Mutating a minibinder against a DksA C4-type domain-containing protein

The target was a DksA C4-type domain-containing protein: MDQSYREPTPLEKNRAVVQWLEYQLRQAKKRVQQLEAEEARERGRREQAHAGLRWKLQPEQSDAPALLHRGDCAAYPGGGGYISRDDALIALEMPEVEPCRVCRPEKGLTQR

The starting minibinder: SSEIKEIARIQIETAKEALRNGASAEELEKILAKLEALIKIMPKELKYEAYVTLIQLRRAIREKQ

Predicted complex (target, then binder):
Amino acid sequence: MDQSYREPTPLEKNRAVVQWLEYQLRQAKKRVQQLEAEEARERGRREQAHAGLRWKLQPEQSDAPALLHRGDCAAYPGGGGYISRDDALIALEMPEVEPCRVCRPEKGLTQR
Amino acid sequence: SSEIKEIARIQIETAKEALRNGASAEELEKILAKLEALIKIMPKELKYEAYVTLIQLRRAIREKQ
Repeated sequence: MDQSYREPTPLEKNRAVVQWLEYQLRQAKKRVQQLEAEEARERGRREQAHAGLRWKLQPEQSDAPALLHRGDCAAYPGGGGYISRDDALIALEMPEVEPCRVCRPEKGLTQR
Repeated sequence: SSEIKEIARIQIETAKEALRNGASAEELEKILAKLEALIKIMPKELKYEAYVTLIQLRRAIREKQ
């Protein structure tokens, strides 16, 4: 057997190209997965920051008073929309509105 | 009833118009009192809008004092 360098066959050359392309494809797929995870984390941070800076008002139901919630309150995930900090402060002054006991929205709002 | 719903809708719109037109604190206080009374008996589907309007009335009254 000749131990000297010899030119690869056309078949050998194309097999090497296939292996190179398969490696590159695996690396690209790995990068896509990483970028997707990063984008999901950024969306989660943005949504949490937005909800945490806002409040929700639940109108009275039957015998229960109206409730003020934090925007991220798990006890009231829906609602008509968010209200601002200034509006939440006014809502807490209203006798017909109570703070939610689960999310405790008054913490940090009434600092004086 | 449908009468209470219509009266409530009219009162909410009246409050919004007064806010847009820069009504006096005295006029806003009268509107606030009427809306507070109605909110106790108005249909549930109007209550969210009514509560937001109440907040805006109280804010405007405070700003004029």

All structures and binding effects here were computed predictions rather than measurements.

Round 1 tried Lys47→His + Ile55→Trp on the binder's third helix, and it scored far below the starting design. Lys47 had formed a salt bridge with target Glu60, while Ile55 had rested against target Asp87, Ile90 and Ala91. The variant had no reliable bound structure. Lost charge pairing or crowding by tryptophan could have been responsible.

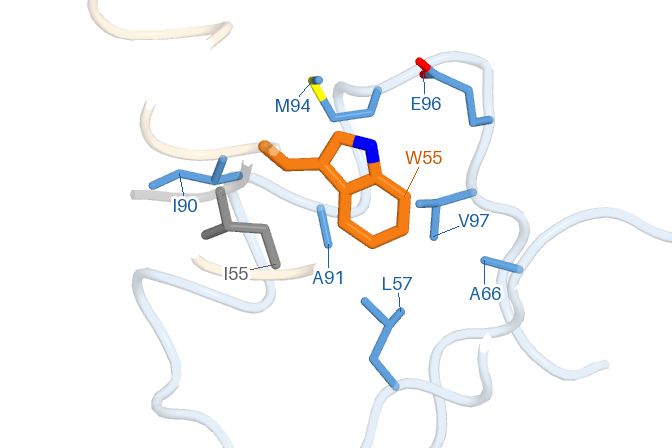
Binder Ile55→Trp near target Ile90, Ala91 and Met94, with the old side chain gray, the new one orange and target residues blue. Dashes in these pictures mark polar contacts in a single prediction; some don't hold up in repeat predictions, and the text doesn't count them.

In round 2, Tyr51→Lys + Ile55→His sharply decreased predicted affinity. Binder Tyr51, also on helix 3, had covered a largely hydrophobic target patch including Leu57, Pro59, Ala66 and Met94, and had hydrogen-bonded to target Glu60. The new contacts were uncertain, but burying polar groups at either position was probably costly.

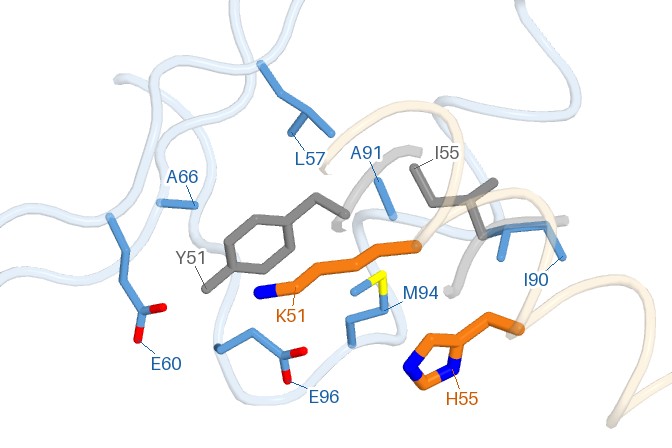
Binder Tyr51→Lys + Ile55→His with target Leu57, Glu60, Ile90 and Met94.

Round 3, Glu36→Ile + Tyr51→Glu, was computed to be highly unfavorable. Glu36 on binder helix 2 had sat near target Glu96, so isoleucine removed a possible repulsion. However, glutamate at 51 would have brought a negative charge to a greasy patch bordered by acidic residues. No convincing complex emerged to check this against.

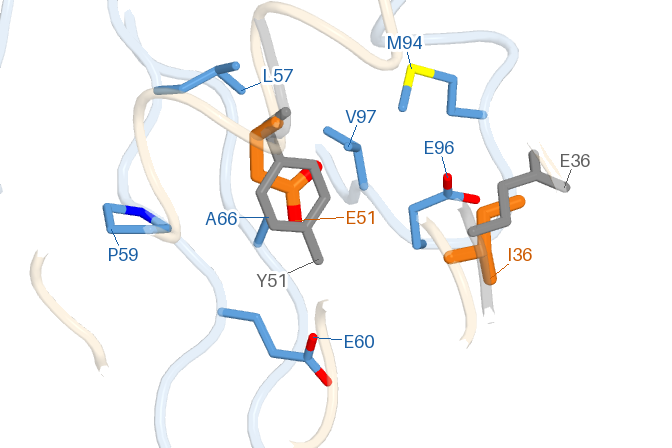
Binder Glu36→Ile + Tyr51→Glu with target Pro59, Glu60 and Glu96.

For Lys47→Tyr + Ile55→Tyr in round 4, the predicted effect was strongly negative, and the binder's placement became uncertain. As in round 1, the pair gave up the salt bridge to target Glu60 and put a large ring where isoleucine had fitted against the target helix. The two possible costs could not be separated.

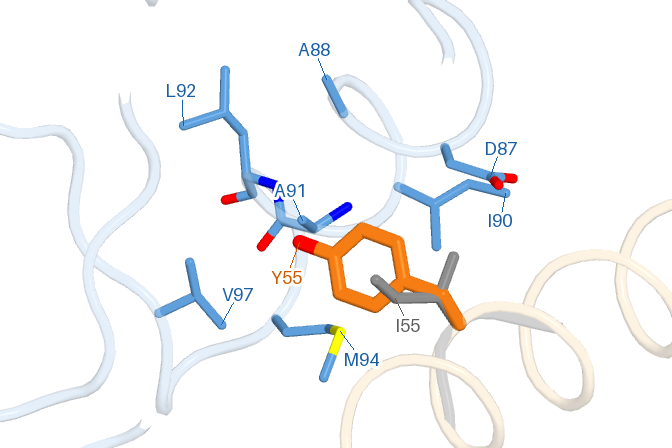
Binder Ile55→Tyr, overlaid on the earlier pose, with target Asp87, Ile90 and Ala91.

Round 5 made Arg59→Asn + Arg62→Phe near the end of helix 3 and scored far below the start. These arginines had paired with target Asp87 and Glu93, respectively. Neither replacement could offer a positive charge to that acidic helix, which may explain why no dependable binding mode was found.

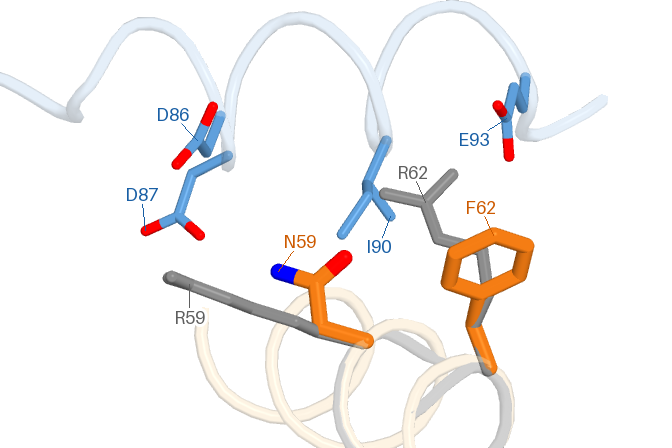
Binder Arg59→Asn + Arg62→Phe, overlaid on the earlier pose, with target Asp87, Ile90 and Glu93.

With Glu36→Arg + Arg59→Asp in round 6, predicted affinity decreased steeply, leaving no trustworthy pose. In principle, arginine at 36 could have complemented target Glu96. Aspartate at 59, though, replaced the partner of target Asp87 with a like charge, making it the likelier culprit.

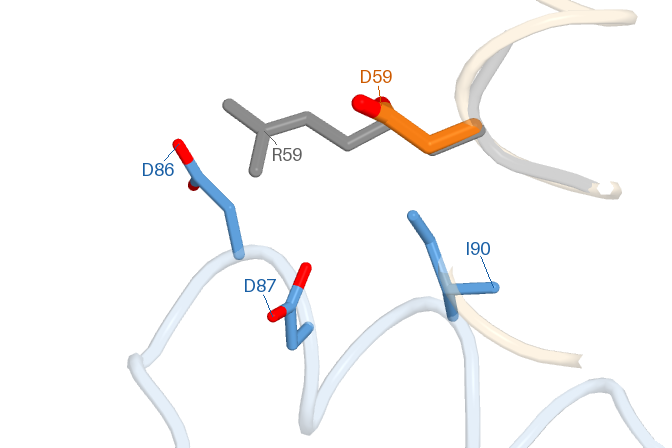
Binder Arg59→Asp with target Asp86, Asp87 and Ile90.

Round 7 paired Lys44→Met + Lys47→Ile at the beginning of helix 3 and was computed to be very unfavorable. Lys44 had only grazed target Gln61, whereas Lys47 had lain against target Pro59 and paired with Glu60. Losing Lys47 therefore seemed the larger cost, although the variant could not be placed with confidence.

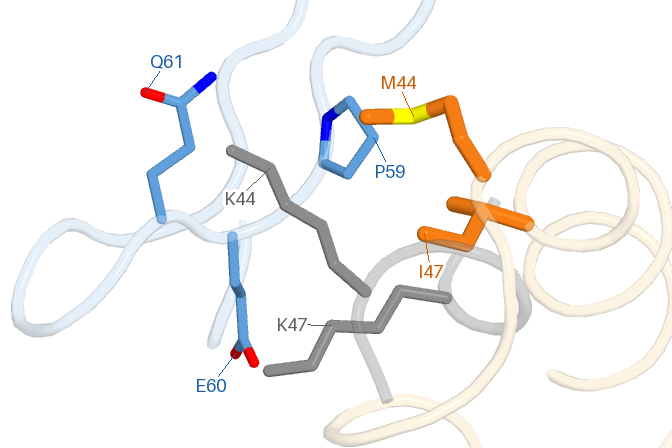
Binder Lys44→Met + Lys47→Ile with target Pro59, Glu60 and Gln61.

Round 8 tried Lys44→Tyr, which scored above the starting design. Where lysine had made only glancing contact, tyrosine settled against target Pro59 and Gln61. Aromatic rings often pack well on proline, and that added surface probably explained the gain, which this single mutation isolated. The variant became the current lead.

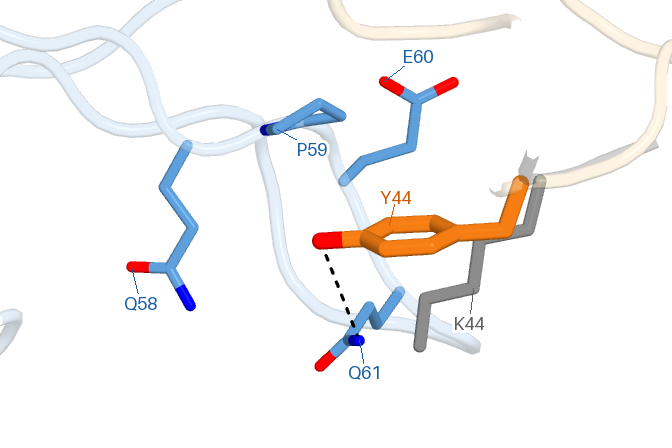
Binder Lys44→Tyr with target Gln58, Pro59, Glu60 and Gln61.

The predicted effect of Tyr48→His + Tyr51→His in round 9 was strongly negative. In the current lead, Tyr48 on helix 3 had touched target Gly80 and Gly81 and hydrogen-bonded to the latter's backbone, while binder Tyr51 covered the hydrophobic patch. The smaller, more polar histidines probably covered these surfaces poorly, though their contacts could not be established.

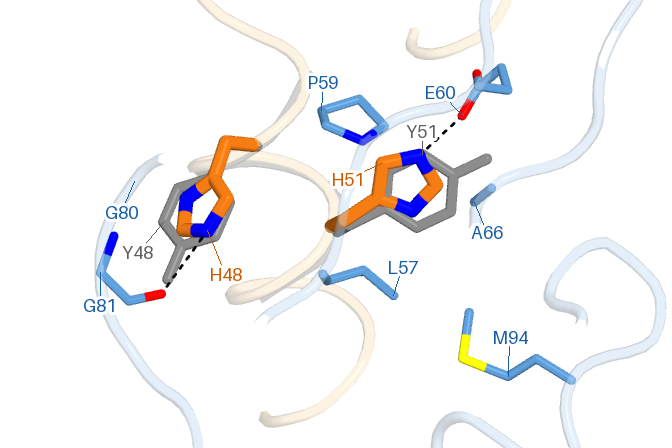
Binder Tyr48→His + Tyr51→His with target Leu57, Pro59, Gly80 and Gly81.

In round 10, Glu36→Gln + Tyr51→Leu increased predicted affinity. Gln36 packed against target Glu96 and hydrogen-bonded to it, replacing a like-charge encounter. Leu51 kept target Pro59 and Ala66 but gave up tyrosine's other contacts, including the Glu60 hydrogen bond. Meanwhile, binder Tyr48 picked up target Leu57, and binder Ile55 reached target Met94. Given the earlier lysine, glutamate and histidine variants, position 51 seemed to need hydrophobicity more than tyrosine itself. Neither mutation could be credited alone, and both were carried forward.

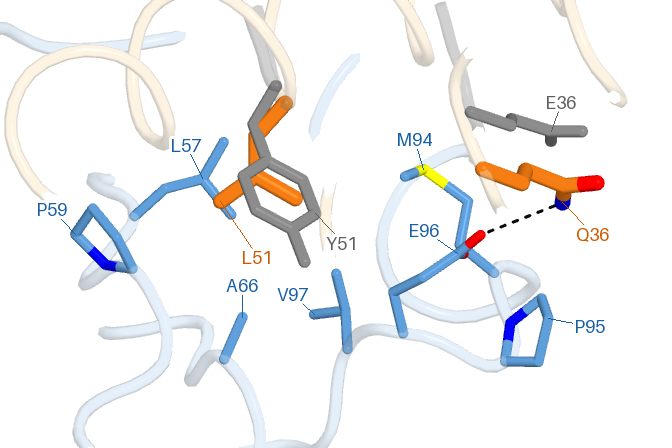
Binder Glu36→Gln + Tyr51→Leu with target Pro59, Ala66 and Glu96.

Round 11, Leu19→Val + Leu54→Met, was computed to be favorable. On helix 3, Leu54 had touched only target Met94; the longer, flexible methionine also reached target Glu96, while binder Gln36 stopped packing against that residue. Position 19 on helix 1 had no persistent target contact before or after. Methionine was thus the likelier contributor, though an indirect effect of valine remained possible. Both joined the current lead.

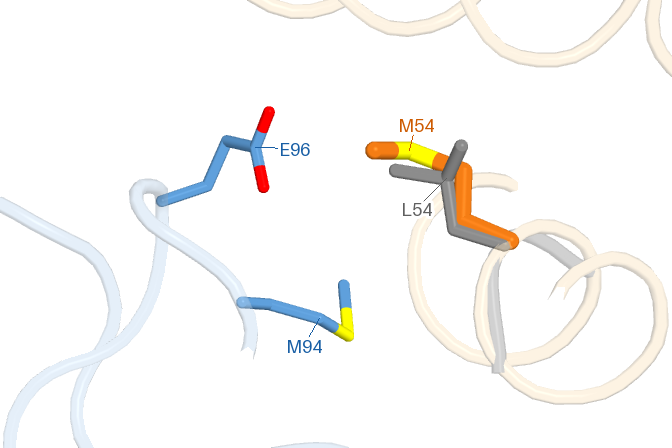
Binder Leu54→Met with target Met94 and Glu96.

Ala25→Leu + Glu27→Arg, in round 12, left predicted affinity essentially unchanged. Neither the old nor the new side chains at these helix 2 positions engaged the target consistently. Binder Tyr48 gained packing against target Gly81 without evident benefit, and the pair was not kept.

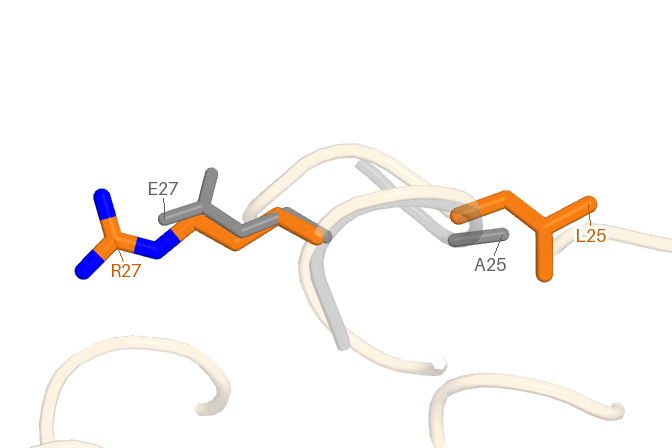
Binder Ala25→Leu + Glu27→Arg, with no target residue near enough to draw.

Round 13 tested Ile55→Leu + Arg62→Ser and scored below the current lead. Leucine retained isoleucine's target partners, Asp87, Ile90 and Met94, but serine lost the salt bridge to target Glu93. That loss was the simplest explanation, although shifted packing may also have mattered: binder Leu51 traded target Pro59 for Leu57, and binder Arg58 came off target Ile90.

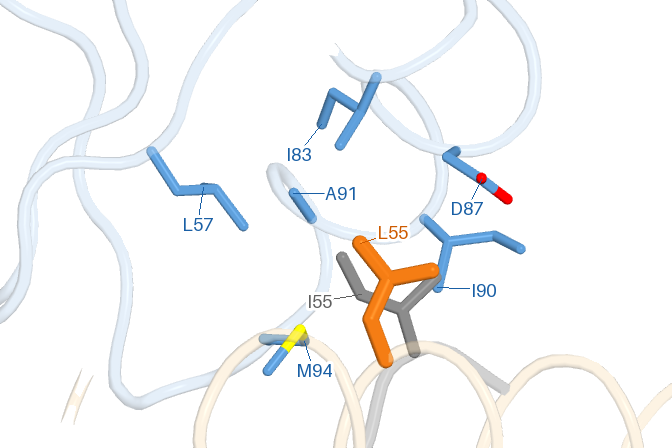
Binder Ile55→Leu with target Asp87, Ile90 and Met94.

For round 14, Ile55→Thr + Arg58→Asn, the predicted effect was negative. Both original helix 3 residues had touched target Ile90 and Met94; threonine lost Met94, and asparagine lost Ile90. The shorter side chains apparently left the target helix less well covered. Among other shifts, binder Tyr44 gained a hydrogen bond to target Gln61 and binder Arg59 a salt bridge to target Asp86, but these did not compensate.

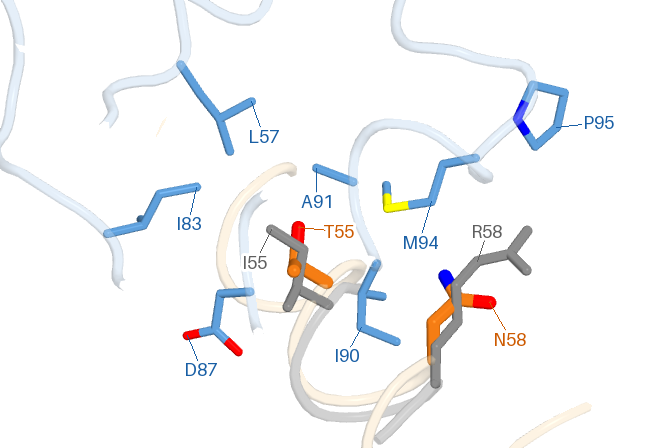
Binder Ile55→Thr + Arg58→Asn with target Asp87, Ile90 and Met94.

Round 15 introduced Met54→His + Arg58→Lys, and predicted affinity decreased greatly. Histidine kept target Met94 but lost Glu96, while lysine preserved arginine's partners. Binder Ile55 also lost target Met94, and binder Leu51 exchanged target Ala66 for Leu57. A rigid, polar ring may have disturbed the packing, but these modest changes did not fully explain so large a drop.

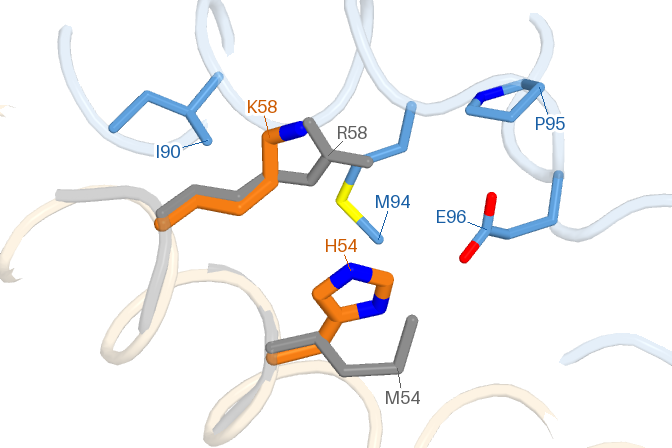
Binder Met54→His + Arg58→Lys with target Ile90, Met94 and Glu96.

In round 16, Ala8→Ser + Tyr48→Phe had a positive predicted effect. Without the hydroxyl, Phe48 lost the hydrogen bond to target Gly81, and its packing moved from target Leu57 and Gly80 to Leu57, Gly81 and Ile83, a setting that plausibly suited a nonpolar ring. Binder Lys47 gained hydrogen bonds to the backbone of target Glu60 and Ser62, and binder Tyr44 reached Glu60, although binder Leu51 lost target Ala66. Position 8 on helix 1 made no lasting target contact either way, so phenylalanine was the more probable cause. Both mutations were kept.

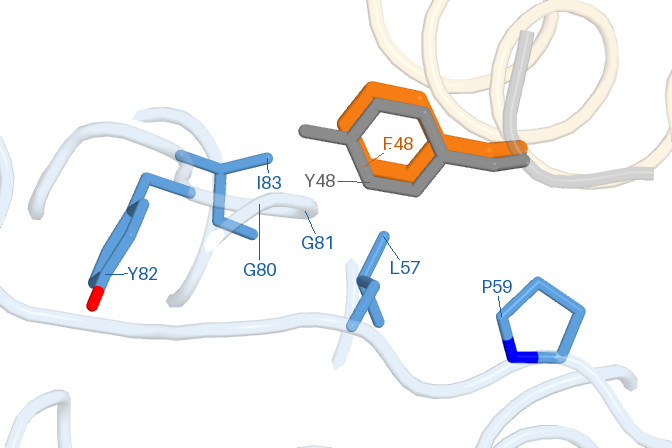
Binder Tyr48→Phe with target Leu57, Gly80, Gly81 and Ile83.

That design was the best overall, carrying Ala8→Ser + Leu19→Val + Glu36→Gln + Lys44→Tyr + Tyr48→Phe + Tyr51→Leu + Leu54→Met. It scored far above the start, with a confidently predicted interface.

Its sequence: SSEIKEISRIQIETAKEAVRNGASAEELEKILAKLQALIKIMPYELKFEALVTMIQLRRAIREKQ

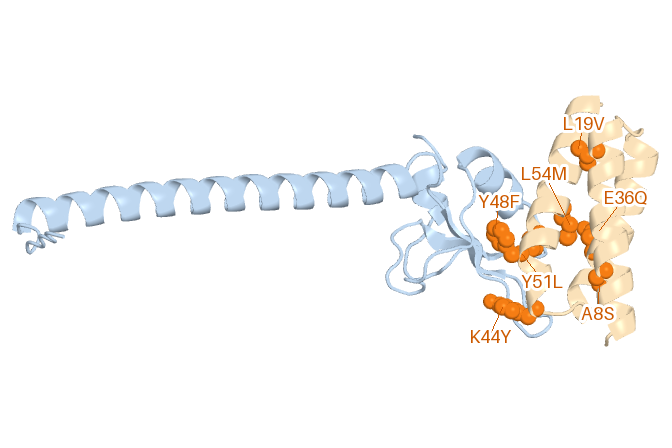
The final complex, with the target pale blue, the binder pale orange and side chains that differ from the start as orange spheres.

Overall, the predictions favored an interface carried by binder helix 3, with a hydrophobic center: Phe48 against target Leu57 and Ile83, Leu51 against target Pro59, Met54 against target Met94, and Ile55 against target Ile90 and Met94. At one end of the helix, they favored an aromatic residue at 44 and lysine at 47, facing the target loop from Pro59 to Ser62. At the other, they favored a long side chain at 58 across target Ile90 and Met94, with arginines at 59 and 62 pairing with target Asp87 and Glu93. On helix 2, neutral glutamine at 36 appeared to suit target Glu96.

The predictions went against variants with charged or polar residues in the hydrophobic center, bulky rings at binder position 55, a shorter polar residue such as asparagine at 58, or no positive charge at 47, 59 or 62. Because only Lys44→Tyr was tested alone, the other preferences were inferred from paired mutations.